# Designing a minibinder against CcmA

The target is CcmA from Cytophagales, an integral membrane protein involved in cell shape determination.

Target sequence: MFNKLEEKKSATEMVSSTNVISKETKIVGDIRAAGNIRIEGQLEGLVESKTKIVIGDSATIKGNLQSPEMEISGKVEGEVTCSGTLYLTKTAVILGNISTQKLVIENGATFNGDCRMDAKAGMNSKSGPHEEKSQKQLVSA

Starting binder: MEYEAEEKGFTERLSEKDGTVYYEITHDGEEYLSIRVPKEHFSEEVYRFFLRMFENALREAERQ

This is the structural model for those sequences.
């Protein structure tokens, strides 16, 4: 299983538009992709993409999602970590924690849990019982 | 349960170690997709899902 070094460096510019888990399919495990991932079915575990994750409105995810960009229309229970923009459509249901740089929420989306952004927490809706401003914060924008 | 094939610069590998099934696709030596599934959750449906992923990779390369 050793790779023989090629002179060409394998410079590949692949565009992956669909890695689809059908509505009736359930995957338990971890998935990591260099390109975009779209999930319509059920997944339990970790999903990571170096570009974008799209969770369809029939999808149910239990576990962790990580990607620079995300669009969520389905149900996610667990941790959502987005290093750029997280977009929640009107059908999204998030139960758990969100960490992202930008959050866009359509009317109708539901989430129940903690949301942390790299901005000062004092400006977010602080409906929690108490706040801990010692959250780290980071400036990345 | 160990298998490797190559087509059009893509290599798919399926293997199992210590109760975990690994499925990997590389393109010209670079990681394209990596999936890990516990063996007790590895089924014919999951195997067909792996096959579809390889077909999708080949198809997307054809579309450029």
């Amino acid at each position: 299983m050793f790779n023989k070094l090629e002179e060409k460096k394998s410079a590949t510019e692949m565009v992956s538009s669909t890695n689809v888990i059908s509505k009736e399919t359930k995957i338990v495990g971890d998935i990591r992709a260099a390109g975009n991932i779209r999930i319509e079915g059920q997944l339990e575990g970790l999903v990571e993409s170096k570009t974008k994750i799209v969770i369809g409105d029939s999808a149910t995810i239990k576990g962790n999602l990580q990607s620079p960009e995300m669009e969520i229309s389905g149900k996610v229970e667990g941790e959502v970590t987005c290093s750029g923009t997280l977009y929640l459509t009107k059908t999204a249901v998030i139960l758990g924690n969100i960490s992202t740089q930008k959050l866009v929420i359509e009317n109708g989306a539901t989430f129940n849990g903690d949301c942390r952004m790299d901005a000062k927490a004092g400006m977010n809706s602080k409906s929690g019982p108490h706040e801990e401003k010692s959250q780290k914060q980071l400036v990345s924008a | 349960m160990e298998y490797e094939a190559e087509e059009k610069g893509f290599t798919e590998r399926l293997s199992e170690k210590d109760g975990t099934v690994y499925y990997e696709i590389t393109h010209d030596g670079e990681e394209y997709l990596s999936i890990r599934v516990p063996k007790e959750h590895f089924s014919e449906e999951v195997y067909r899902f792996f096959l579809r992923m390889f077909e999708n990779a080949l198809r997307e390369a054809e579309r450029q």

All structures and outcomes here are computed predictions, and none has been tested by experiment.

## The paired strands and their surroundings

The first mutant carries the binder replacements Y32V and H41R, and is predicted to bind less tightly than the starting design, our initial reference. Val32 keeps the backbone hydrogen bond from binder strand 4 to target Ala34, and Arg41, in a loop, rests on target Val28 as histidine does. These unchanged contacts leave the loss unexplained.

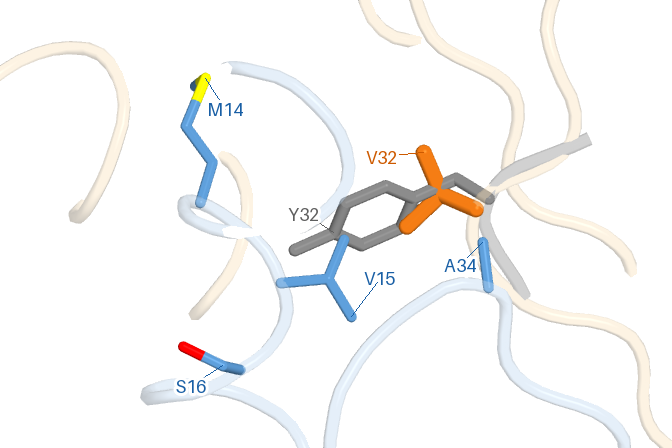
Y32V near target Met14, Val15, Ser16 and Ala34, with the old side chain gray, the new one orange and target residues blue. Each close-up shows one of several predicted models, with close polar atoms joined by dashes; the description keeps to bonds found in a majority of the models.

Judged against the reference, V37Y confers greatly diminished predicted binding. Binder Val37, on strand 4, only grazes target Ile27, Val28 and Gly29, and with tyrosine the binder cannot be placed reliably. There is probably no room for the ring.

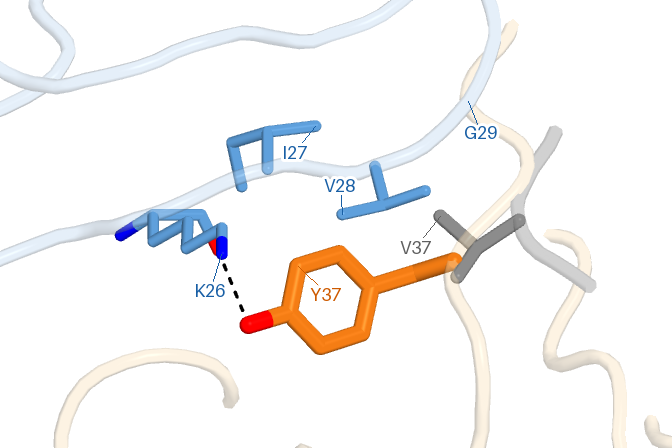
V37Y beside target Lys26, Ile27, Val28 and Gly29.

Predicted affinity after E30S stands about level with that of the reference. Neither side chain at this strand 4 position holds a lasting contact with the target, so the indifference makes sense. Glu30 stays in the binder.

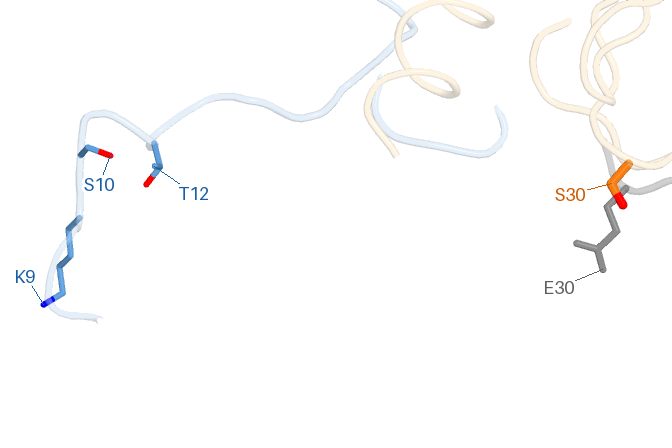
E30S with target Lys9, Ser10 and Thr12.

The H27F, Y32F mutant is modelled to bind more tightly, and becomes the reference. Binder position 27, on strand 3, has no persistent target contact before or after, and Phe32 retains the backbone bond to target Ala34. The binder shifts, however, and its Phe49 gains contact with target Thr25. The benefit may be indirect, and neither replacement can claim it alone.

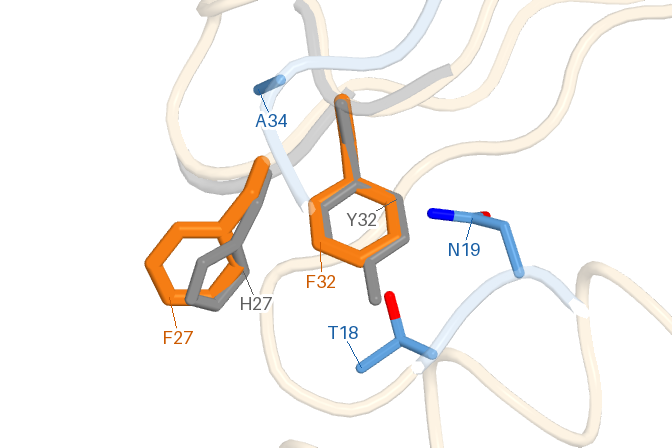
Y32F and H27F near target Thr18, Asn19 and Ala34, with the old binder superposed on the new pose.

## The helix and the C-terminus

Against this reference, V37Y with R63K confers much poorer computed binding. Arg63, on the binder helix, only brushes target Ala11, and the mutant has no dependable binding geometry. Since V37Y alone has the same effect, the tyrosine is the likely cause.

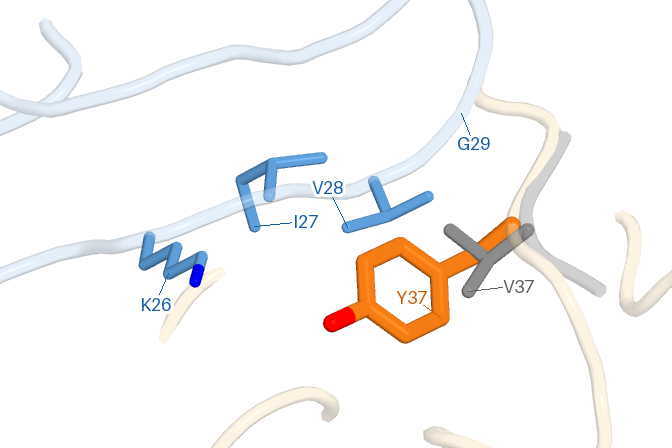
V37Y overlaid on the earlier pose, beside target Lys26 through Gly29.

Expected affinity after Q64W stands above that of the reference, and the replacement is carried forward. The binder's terminal glutamine has no stable partner, whereas tryptophan lies against Glu13 and Met14 of the target helix. Binder Phe27 also reaches that methionine, and binder Asn56 gains a hydrogen bond to the backbone of target Thr18. The broad indole plausibly helps by covering the methionine and the aliphatic part of the glutamate.

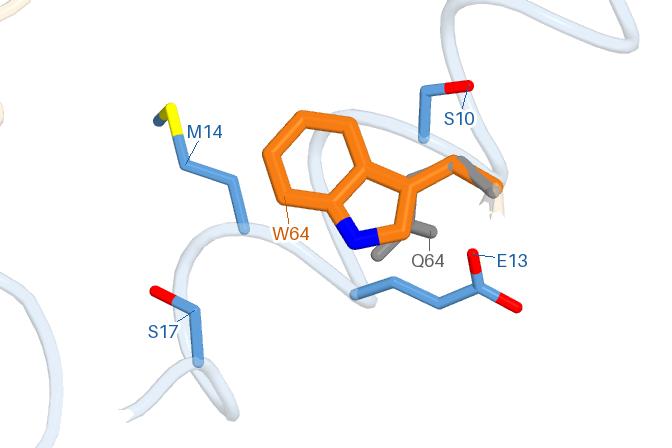
Q64W with target Ser10, Glu13, Met14 and Ser17, the old binder superposed on the new pose.

The D28K, M53L mutant is predicted to bind far less tightly than the reference. Binder loop position 28 has no steady partner either way, while helix position 53 trades a glancing contact with target Val20 for packing against Asn19. Elsewhere, binder Phe32 leaves target Ser17, Asn56 loses its bond to target Thr18, and Trp64 leaves target Glu13. Either replacement could be responsible.

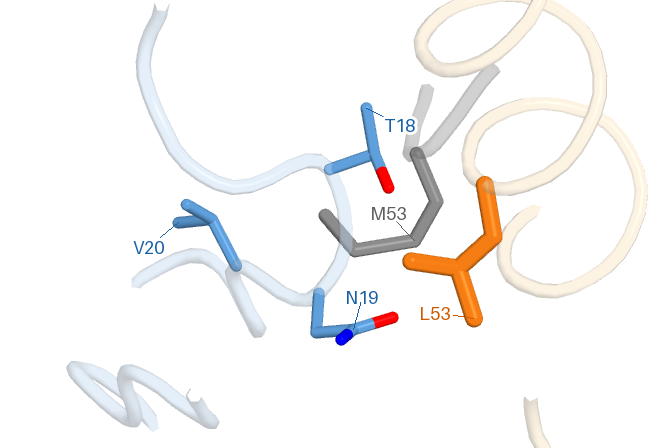
M53L beside target Thr18, Asn19 and Val20.

## Strand 4 and its flanking loops

Judged against the reference, D28K with E31P confers sharply diminished modelled binding. Binder Glu31 forms a salt bridge with target Arg32, while proline, uncharged and ill suited to a strand, merely skims target Ala34. The pose moves, and the same contacts with target Glu13, Ser17 and Thr18 disappear as in the previous mutant, which casts suspicion on the shared D28K too.

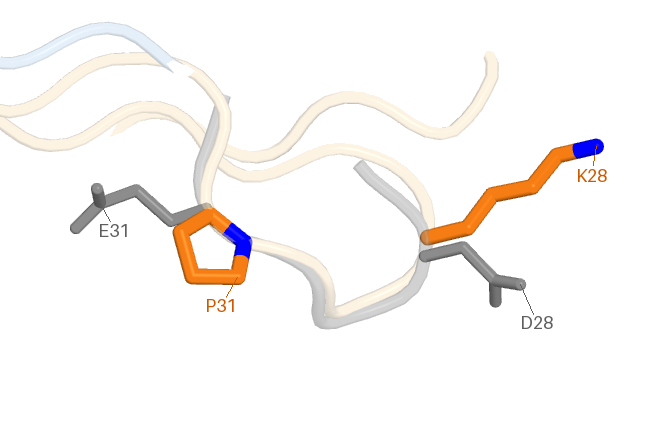
E31P and D28K, with the old binder superposed on the new pose.

Computed affinity after H41Y stands below that of the reference. Both rings sit against target Val28, so the contacts offer no explanation.

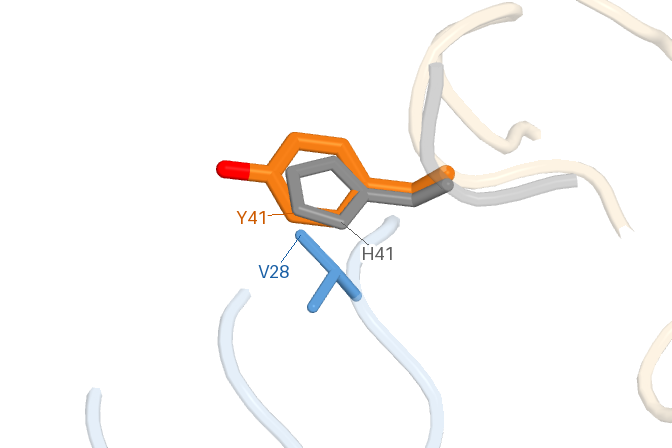
H41Y beside target Val28.

The mutant combining E24D, F32Y and H41Y is predicted to bind more tightly, and all three pass into the reference. Binder position 24, on strand 3, remains without a regular target contact. Tyr32, like phenylalanine, lies against target Met14 and Ser17 and pairs with target Ala34, while Tyr41 stays on target Val28. The gains appear elsewhere: binder Glu30 meets target Met14, and binder Met53 settles onto target Asn19 and Val20. As H41Y alone is unfavorable, the benefit presumably comes from another of the replacements or from the combination.

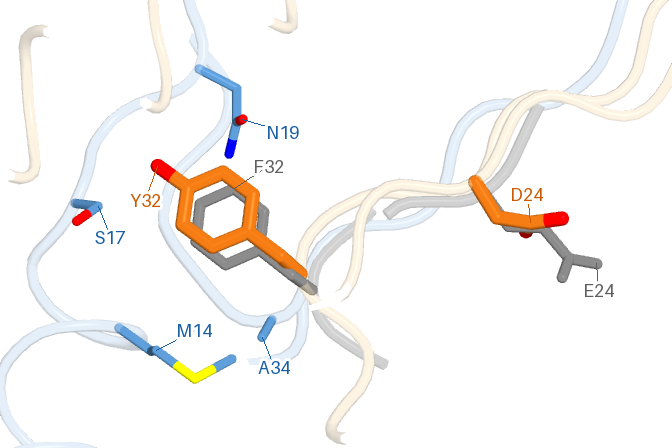
F32Y and E24D, with target Met14, Ser17, Asn19 and Ala34.

Against the new reference, S34T confers essentially no change in predicted binding, and is not kept. The backbone bond to target Arg32 survives. Packing against that arginine is lost, but so is its close approach to the like-charged binder Arg36, and the two effects may cancel.

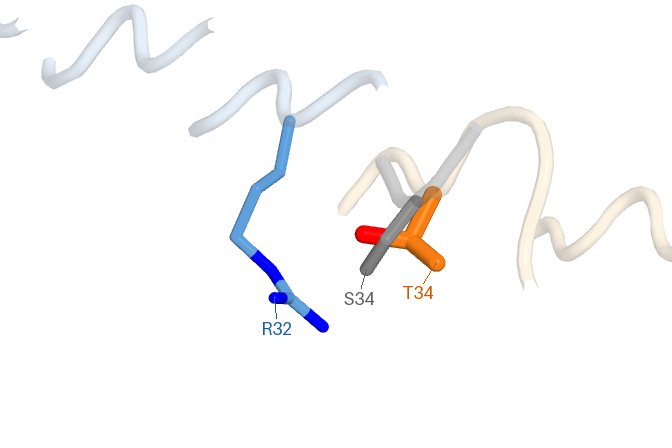
S34T beside target Arg32.

## The hydrophobic face and its polar rim

Modelled affinity after F49M and E60D stands far below that of the reference. On the binder helix, Phe49 spans target Ile21, Thr25 and Ile27, whereas methionine reaches only the isoleucines. Binder Glu60 lies against target Ser17 and hydrogen bonds to the Thr18 backbone; aspartate, perhaps too short, just grazes target Met14. Binder Pro38 gains target Val28, but binder Glu30 and Tyr32 lose their packing. The two replacements cannot be separated here.

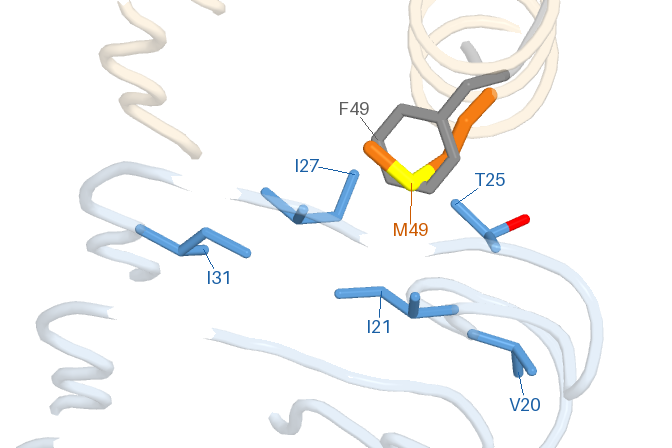
F49M among target Val20, Ile21, Thr25, Ile27 and Ile31.

The L33R, Y41F, R52V mutant is expected to bind far less tightly than the reference. No trustworthy pose emerges. In the reference, binder Leu33 sits on target Ala33, Tyr41 rests on target Val28, and Arg52 hydrogen bonds to target Thr25. Forcing a charge into the leucine's nonpolar site is a plausible cause, though the other replacements may contribute.

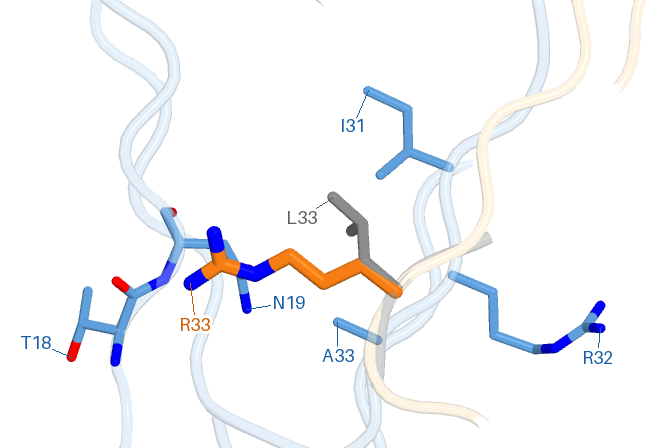
L33R overlaid on the earlier pose, with target Thr18, Asn19 and Ile31 through Ala33.

Judged against the reference, F27Y, Y32F and N56K together confer much weaker predicted binding. Binder Phe27 touches target Ser10 and Met14, but the more polar tyrosine holds neither. Binder Phe32 keeps only its backbone bond, and Lys56 fails to reproduce the asparagine's bond to target Thr18. Packing against target Val20 and Arg32 also goes. Earlier references accommodate Phe32, so the other two replacements seem likelier culprits.

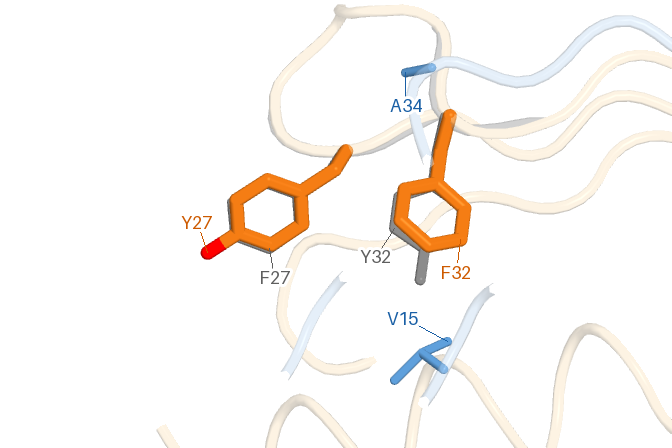
Y32F and F27Y near target Val15 and Ala34, with the old binder superposed on the new pose.

## From the target's edge strand to its helix

Predicted affinity after S34M, R36A and P38V stands far below that of the reference. Locally, strand 4 looks fine: the backbone bonds persist, the like-charge approach to target Arg32 is gone, and Val38 adds a backbone bond and packing with target Val28. But the pose shifts, binder Phe27 and Glu30 leave target Met14, and binder Arg52 releases target Thr25. Those distant losses apparently outweigh the local gains.

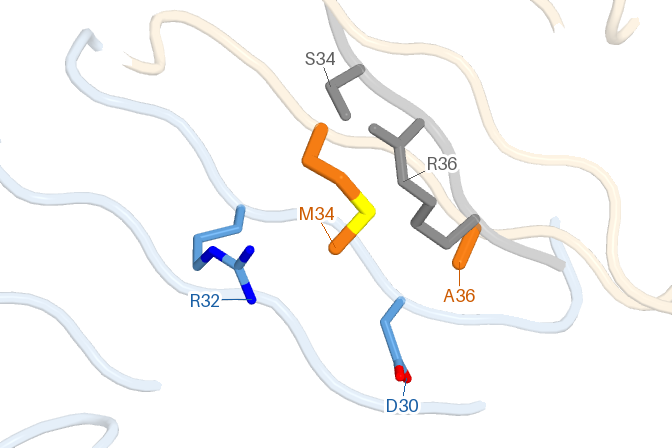
S34M and R36A opposite target Asp30 and Arg32.

The F27A, Y41W, W64G mutant is computed to bind far less tightly than the reference. Alanine and glycine give up the rings' contacts with target Ser10, Glu13, Met14 and Ser17, and in the shifted pose binder Glu30 and Tyr32 lose their packing too. Trp41 adds target Lys26, and binder Pro38 meets target Val28, but this seems poor compensation for uncovering the target helix.

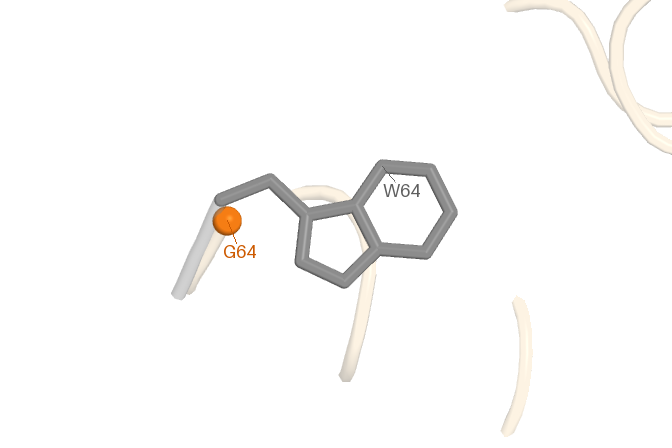
W64G, with the old binder superposed on the new pose.

Relative to the reference, E31Q with P38R confers greatly diminished modelled binding. Neutral Gln31 cannot keep the salt bridge to target Arg32, while Arg38 gains a backbone bond and packing with target Val28. The binder moves, picking up target Val20, Lys26 and Ile27 as its Phe27, Glu30 and Tyr32 leave target Met14. The lost charge pair and the uncovered methionine could each matter.

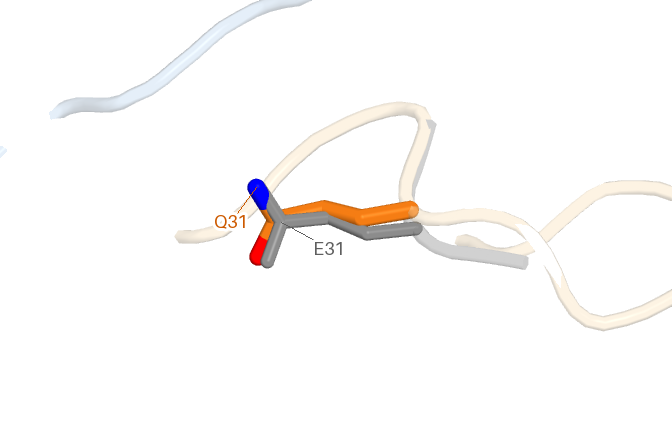
E31Q, with the old binder superposed on the new pose.

## The interface as a whole

The best design carries E24D, H27F, H41Y and Q64W, with position 32 back at tyrosine. It is predicted to bind far better than the starting design, through a confidently modelled interface.

Final binder: MEYEAEEKGFTERLSEKDGTVYYDITFDGEEYLSIRVPKEYFSEEVYRFFLRMFENALREAERW

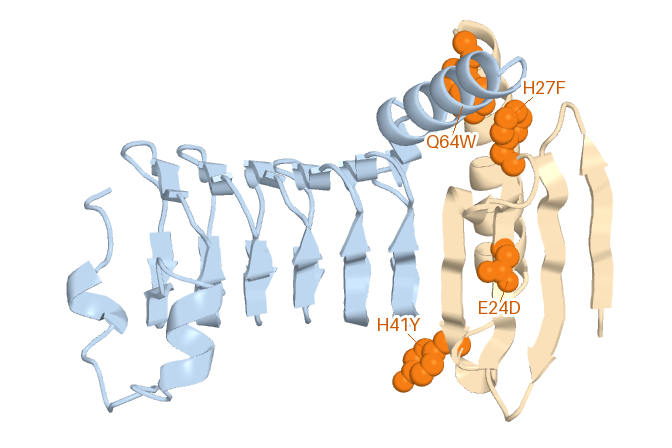
The final complex, with the target pale blue, the binder pale orange and side chains that differ from the start as orange spheres.

The predictions favor a binder strand whose positions 32, 34 and 36 pair backbone to backbone with target Ala34, Arg32 and Asp30. Along it, they favor an acidic residue at 31 for target Arg32, and nonpolar Leu33 and Ile35 against target Ala33 and Ile31. The preferred binder helix lays aromatic Phe49 over target Ile21 and Ile27 and Met53 over target Asn19 and Val20, with Arg52 hydrogen bonding to target Thr25, and Asn56 and Glu60 to the target Thr18 backbone. Around target Met14, they favor aromatic rings at binder positions 27, 32 and 64, with the clearest evidence for Trp64.

They argue against a bulky ring at binder position 37 and, less directly because the replacements come in combination, against arginine at 33, lysine at 28 or 56, and loss of the acid at 31. Extra contacts near target Val28 do not improve predicted binding when they come at the cost of the packing around target Met14.